# A nanobody interface on a Myxococcota glutathione S-transferase domain protein

Target sequence: MRWIFHIVVAEQLSWGPDGRYAPPSLEAEGFVHASYKDRVEESAKLYFPAGATLVVLAIDPRKLDVPLHVADTPRGPMPHLHGAIPREAVTVLTLADVASHADSVVHSQR

Starting nanobody sequence: QVQLVESGGGLVQAGDSLRLSCAASGLTSSIKSMGWFRQAPGREREFVASISWTGNTAYGTDSVKGRFAISRDNAKNTMYLQMNSLKPEDTAVYYCAASRSLRVLDSVQYWGQGTQVTVSS

The target was a glutathione S-transferase domain protein from Myxococcota, possibly a single domain of it. Its site comprised Ala28, Glu29, Leu46 and Tyr47 in helices, Met78 and His80 in strands, and Phe31, His33, Phe48, Thr73, Pro74 and Arg75 in loops. The nanobody, numbered sequentially here, met it mostly through CDR3, while framework residues Phe37 and Trp111 rested against target Pro74.

Every structure and binding outcome below was computed, and none was measured. Each design was built on and compared with the baseline, the best design up to that point. Mutations are always in the nanobody.

## CDR3 and the neighbouring loops

Design 1 had tyrosine in place of Ala58, tyrosine in place of Leu102 and arginine in place of Leu105, and was expected to be a stronger binder. In CDR3, Leu102 had only grazed target Glu29, whereas Tyr102 packed against it and formed a backbone hydrogen bond with it. Arg105 kept the leucine's packing on target Leu46 and Arg75, though not its backbone hydrogen bond to Thr73. In CDR2, Ala58 had brushed Leu46, but Tyr58 made no lasting contact. The closer fit at Glu29 may explain the gain, although no mutation was isolated. All three entered the baseline.

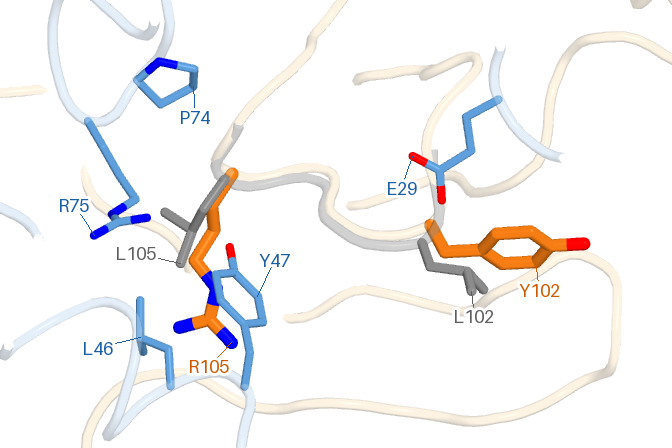
Arginine in place of Leu105 and tyrosine in place of Leu102 near target Glu29, Leu46 and Arg75, with old side chains gray, new ones orange and target residues blue. Throughout, dashed lines are the polar contacts of just the one model drawn; the description keeps to bonds found in a majority of the models.

Design 2, with asparagine in place of Arg100, was predicted to be a much weaker binder. This CDR3 arginine had only skimmed target Glu29, yet without it the nanobody could not be placed reliably. The mutation removed a positive charge near an acidic residue, but so light a contact did not explain the size of the loss.

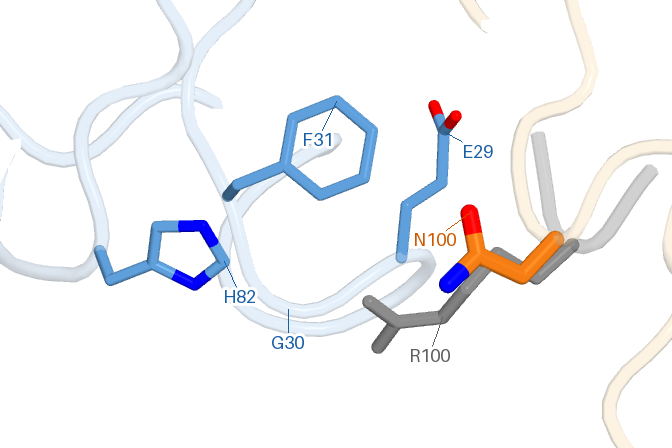
Asparagine in place of Arg100, with target Glu29, Gly30, Phe31 and His82.

Design 3 combined glutamate in place of Lys32, phenylalanine in place of Tyr102 and asparagine in place of Asp106. Predicted binding was far weaker, with no dependable model of the complex. Asp106, in CDR3, had formed a salt bridge with target Arg75, packed on and hydrogen-bonded to Tyr47, and made a backbone hydrogen bond with His80. Neutral asparagine cannot form a salt bridge, which made it the likeliest cause. However, the design also removed the hydroxyl of Tyr102 and reversed the charge of Lys32, a CDR1 residue by then only loosely touching target Ala28.

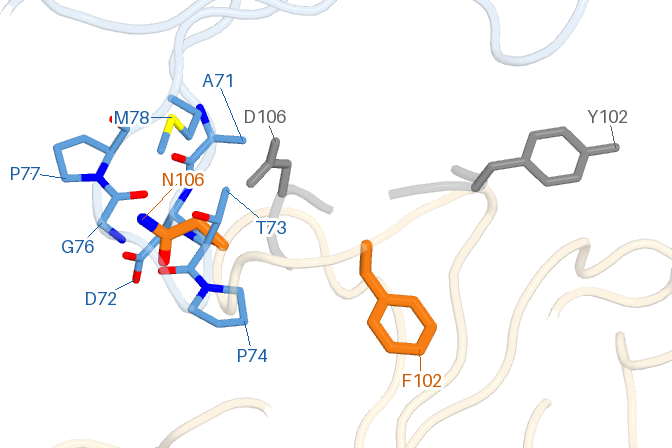
Asparagine in place of Asp106 and phenylalanine in place of Tyr102, overlaid on the baseline pose near target Thr73, Pro74 and Met78.

## Position 53 in CDR2

Design 4 had serine in place of Trp53, which was predicted to be harmless, leaving binding about level. Neither residue made a persistent contact with the target, so the large aromatic ring apparently added little. The baseline kept Trp53.

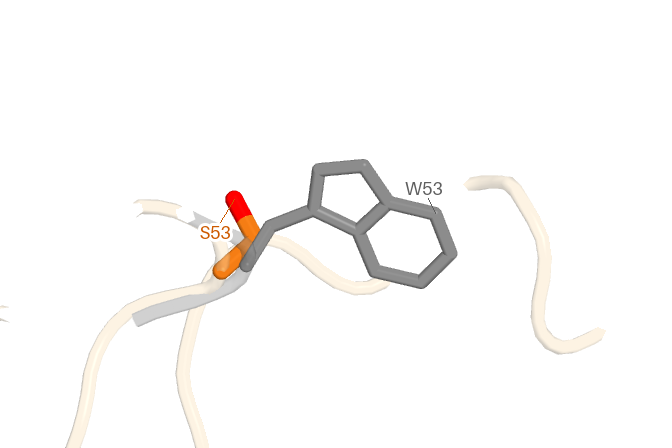
Serine in place of Trp53, with no target residue close enough to be drawn.

## CDR3 positions 100 to 107

In design 5, proline in place of Val104 was predicted to boost binding. Both residues made only glancing contact with target Pro74, so the contacts offered no explanation. Proline restricts the backbone and may have steadied the loop in a shape suited to the site. Pro104 joined the baseline.

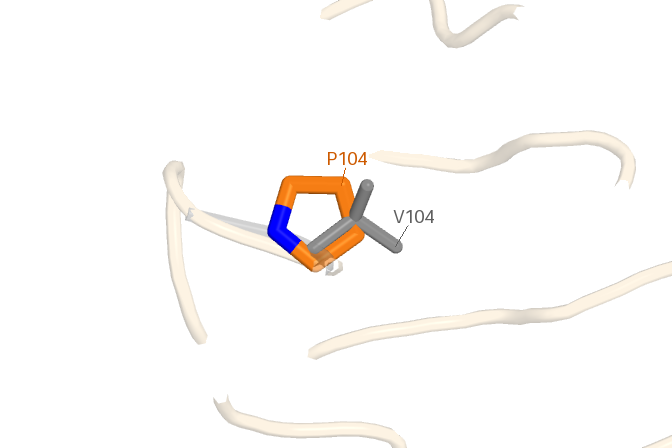
Proline in place of Val104, with no target residue near enough to be shown.

Design 6 carried lysine in place of Arg100, glycine in place of Arg103 and asparagine in place of Ser107, and was expected to be a far weaker binder. No convincing bound arrangement emerged. Arg103 had packed against target His33 and Tyr47, rings that suit its long chain and flat guanidinium group. Glycine removes that surface and loosens the backbone, so it was the main suspect. Arg100 had merely brushed Glu29, and Ser107 had lightly touched Phe31, Thr73 and His80, but neither mutation could be cleared.

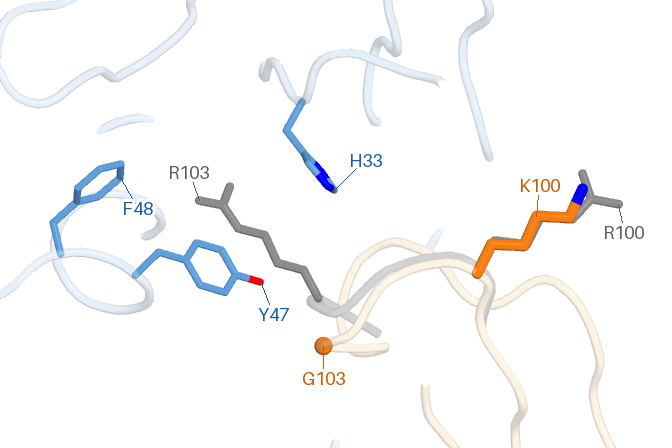
Glycine in place of Arg103 and lysine in place of Arg100, overlaid on the baseline pose beside target His33, Tyr47 and Phe48.

Glutamine in place of Arg105, in design 7, was predicted to diminish binding sharply. In this baseline, Arg105 packed on target Leu46 and Arg75 and again showed the backbone hydrogen bond to Thr73. With glutamine, the binding position became uncertain. Since leucine had also packed here, the lost charge was unlikely to be the whole reason. Glutamine may have offered too little of either leucine's nonpolar surface or arginine's broad, flat end.

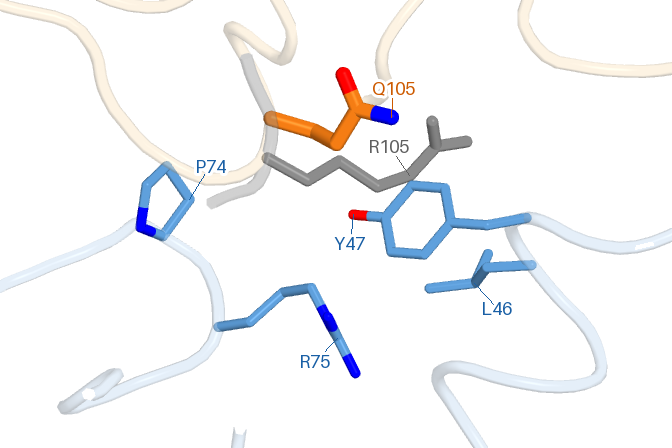
Glutamine in place of Arg105, with target Leu46, Tyr47, Pro74 and Arg75.

Design 8 had threonine in place of Ser101, arginine in place of Pro104 and serine in place of Asp106. Together they were predicted to be very harmful, and the complex could not be modelled with confidence. Ser101 had hydrogen-bonded to target Glu29 and His33, and threonine keeps the hydroxyl but adds a methyl group that might crowd it. Serine at 106 could not supply the salt bridge to Arg75, and arginine at 104 gave up proline's rigidity beside Pro74. Any of these could have contributed.

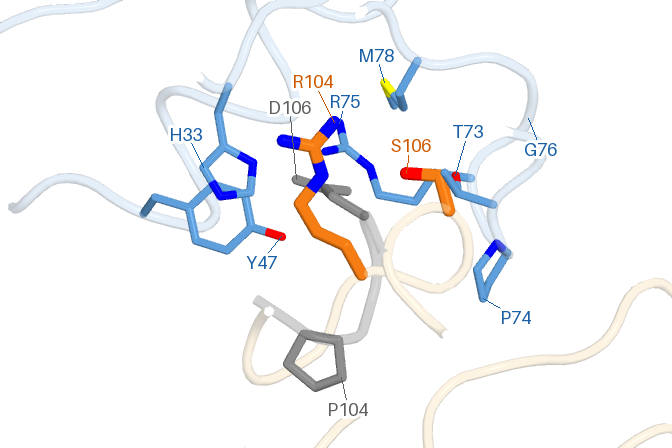
Serine in place of Asp106 and arginine in place of Pro104, overlaid on the baseline pose near target Tyr47, Pro74 and Arg75.

## CDR3 around target Glu29 and His33

With leucine in place of Ser101, isoleucine in place of Arg103 and asparagine in place of Ser107, design 9 was expected to be a much weaker binder. Its placement on the target was unreliable. Leucine's side chain cannot make the serine's hydrogen bonds to Glu29 and His33, and short, branched isoleucine may fit His33 and Tyr47 less well than arginine. Asparagine also added bulk near Phe31, Thr73 and His80. These effects could not be separated.

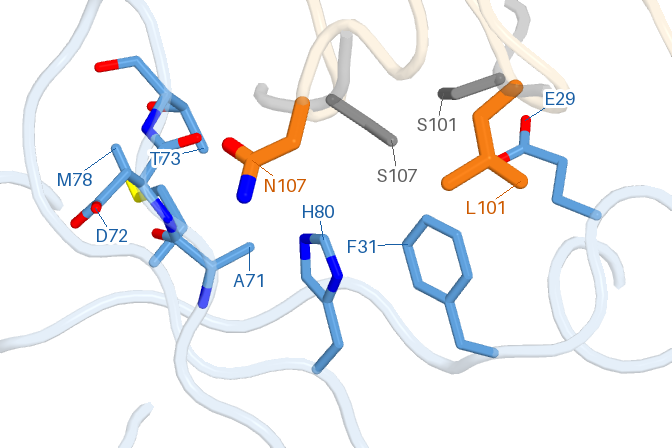
Leucine in place of Ser101 and asparagine in place of Ser107, overlaid on the baseline pose near target Glu29, Phe31, Thr73 and His80.

Design 10 had only arginine in place of Ser101, and predicted binding was much weaker. Arginine can donate hydrogen bonds and might in principle pair with target Glu29, yet no credible complex was found. The serine's bonds to Glu29 and His33 probably depended on a small polar group held close to the backbone.

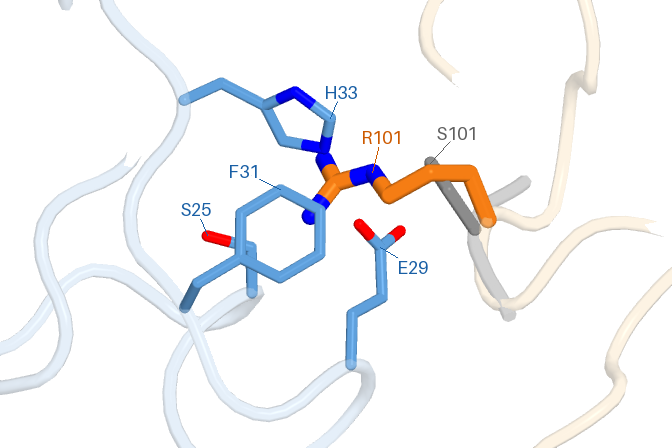
Arginine in place of Ser101, overlaid on the baseline pose with target Ser25, Glu29, Phe31 and His33.

In design 11, tyrosine in place of Ser101 was predicted to diminish binding greatly, again leaving the complex unresolved. Tyrosine retains a hydroxyl but holds it at the far end of a ring, presumably out of position for target Glu29 and His33. Together with the arginine result, this suggested a tight limit on size.

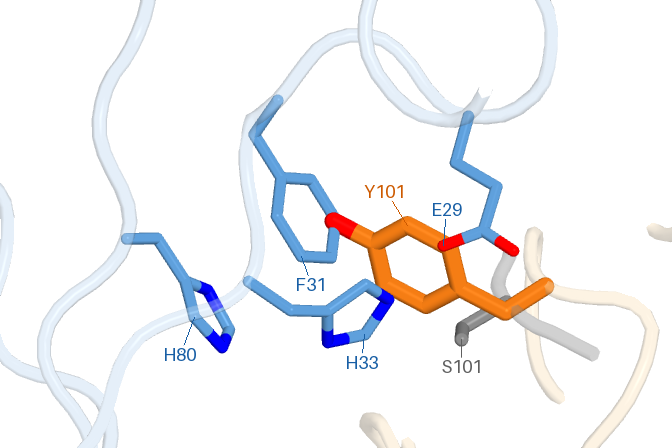
Tyrosine in place of Ser101, overlaid on the baseline pose with target Glu29, Phe31, His33 and His80.

Design 12 returned to asparagine in place of Arg100, which was now predicted to be helpful. Asn100 lightly touched target Phe31 as well as Glu29, while nanobody Val108 stopped packing on target Pro74. Those shifts did not account for the gain. The only sequence difference from design 2 was Pro104, suggesting that the effect of position 100 depended on the shape or stiffness of the loop. Asn100 was carried into the baseline.

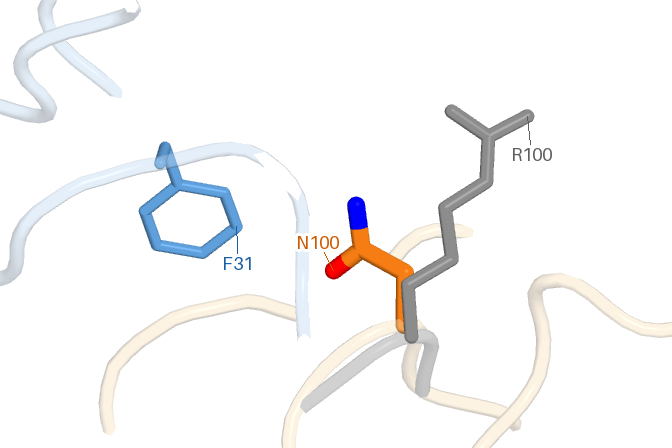
Asparagine in place of Arg100, beside target Phe31.

Design 13, with aspartate in place of Tyr102, was expected to be a far weaker binder and had no well-defined position on the target. Tyr102 had packed against target Glu29 and formed a backbone hydrogen bond with it. Aspartate offers little packing surface and would bring a negative charge beside another. Repulsion was a plausible cause, and fitted the earlier tolerance of neutral leucine here.

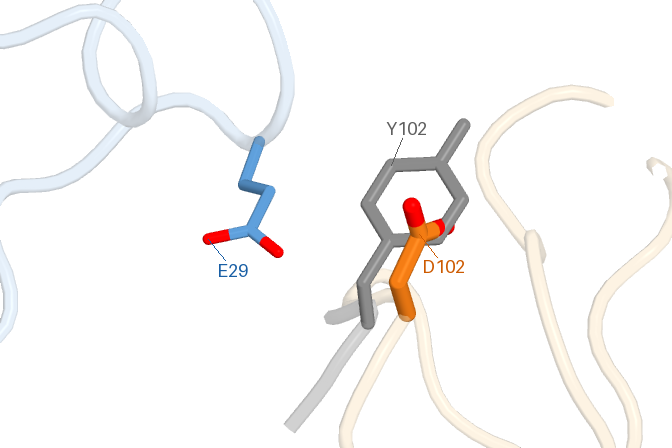
Aspartate in place of Tyr102, overlaid on the baseline pose next to target Glu29.

## CDR3 contacts from target Glu29 across to Arg75

Lysine in place of Arg105, in design 14, was predicted to be very harmful. The arginine had packed on target Leu46 and Arg75, and with lysine the modelled complex was no longer trustworthy. Positive charge alone was evidently not enough. As with glutamine, packing seemed the better explanation: a guanidinium group can stack against another arginine and leucine offers a nonpolar face, whereas lysine's slender chain ends in a compact charge.

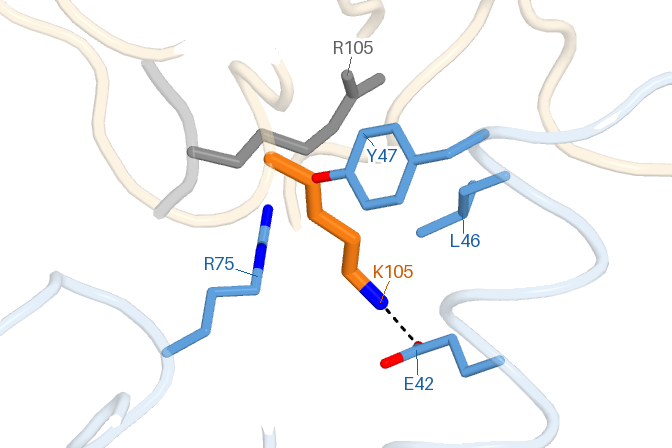
Lysine in place of Arg105, with target Glu42, Leu46, Tyr47 and Arg75.

Design 15 brought together threonine in place of Ser101, arginine in place of Tyr102 and isoleucine in place of Asp106. Predicted binding was far weaker, and no reliable arrangement was obtained. Isoleucine's side chain can neither pair with target Arg75 nor hydrogen-bond to Tyr47. The other mutations altered both residues that had hydrogen-bonded to Glu29, so any attraction between Arg102 and that glutamate could not be judged separately.

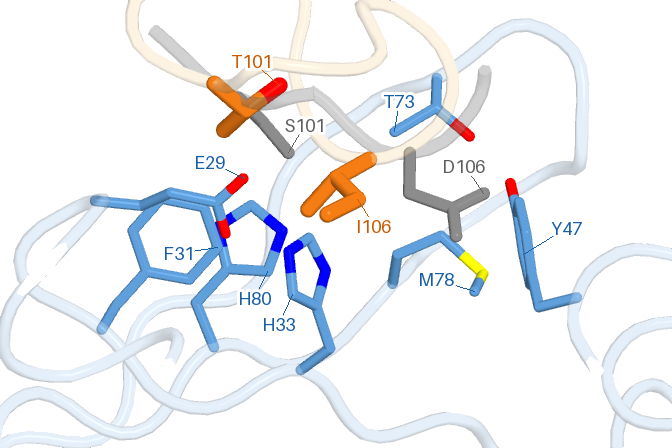
Isoleucine in place of Asp106 and threonine in place of Ser101, overlaid on the baseline pose near target Glu29, His33, Tyr47 and His80.

Design 16 had valine in place of Lys32, glutamine in place of Ser101 and isoleucine in place of Asp106, and was expected to be a much weaker binder. The model could not settle on a bound position. The aspartate's side-chain bonds to target Tyr47 and Arg75 were again removed, and glutamine was probably too long to mimic serine at Glu29 and His33. Lys32 had only grazed Ala28, making valine a less likely cause, though it was not isolated.

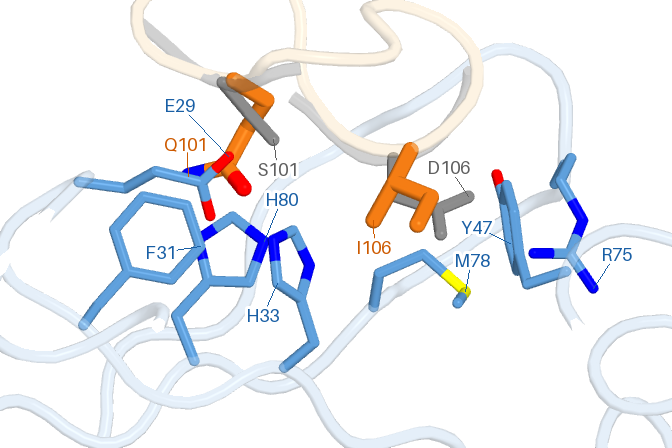
Isoleucine in place of Asp106 and glutamine in place of Ser101, overlaid on the baseline pose near target Glu29, His33, Tyr47 and Arg75.

## The resulting interface

Design 12 was the best overall, with a confidently modelled interface and far stronger predicted binding than the starting nanobody. It carried Tyr58, Asn100, Tyr102, Pro104 and Arg105.

Final nanobody sequence: QVQLVESGGGLVQAGDSLRLSCAASGLTSSIKSMGWFRQAPGREREFVASISWTGNTYYGTDSVKGRFAISRDNAKNTMYLQMNSLKPEDTAVYYCAASNSYRPRDSVQYWGQGTQVTVSS

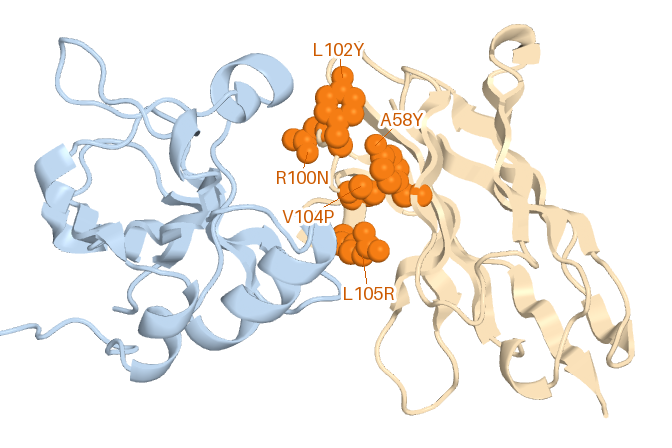
The whole final complex, with the target pale blue, the nanobody pale orange and side chains that differ from the start as orange spheres.

## What this target wants from a binder

The predictions favored a CDR3 with small, polar Ser101 bonding to target Glu29 and His33, a sizeable neutral residue such as Tyr102 against Glu29, and Arg105 packing on Leu46 and Arg75, where leucine had also fitted. They also supported keeping Arg103 against His33 and Tyr47, and acidic Asp106 engaging Tyr47, Arg75 and His80, although neither was ever mutated alone. Framework Phe37 and Trp111, which were not varied, provided aromatic packing on Pro74.

Proline was preferred to valine at 104, and asparagine at 100 was favored only with that proline present. Position 53 accepted serine about as well as tryptophan. The predictions argued against bulky residues at 101, a negative charge at 102, and glutamine or lysine at 105, and every combination that replaced Arg103 or Asp106 was predicted to be a much weaker binder.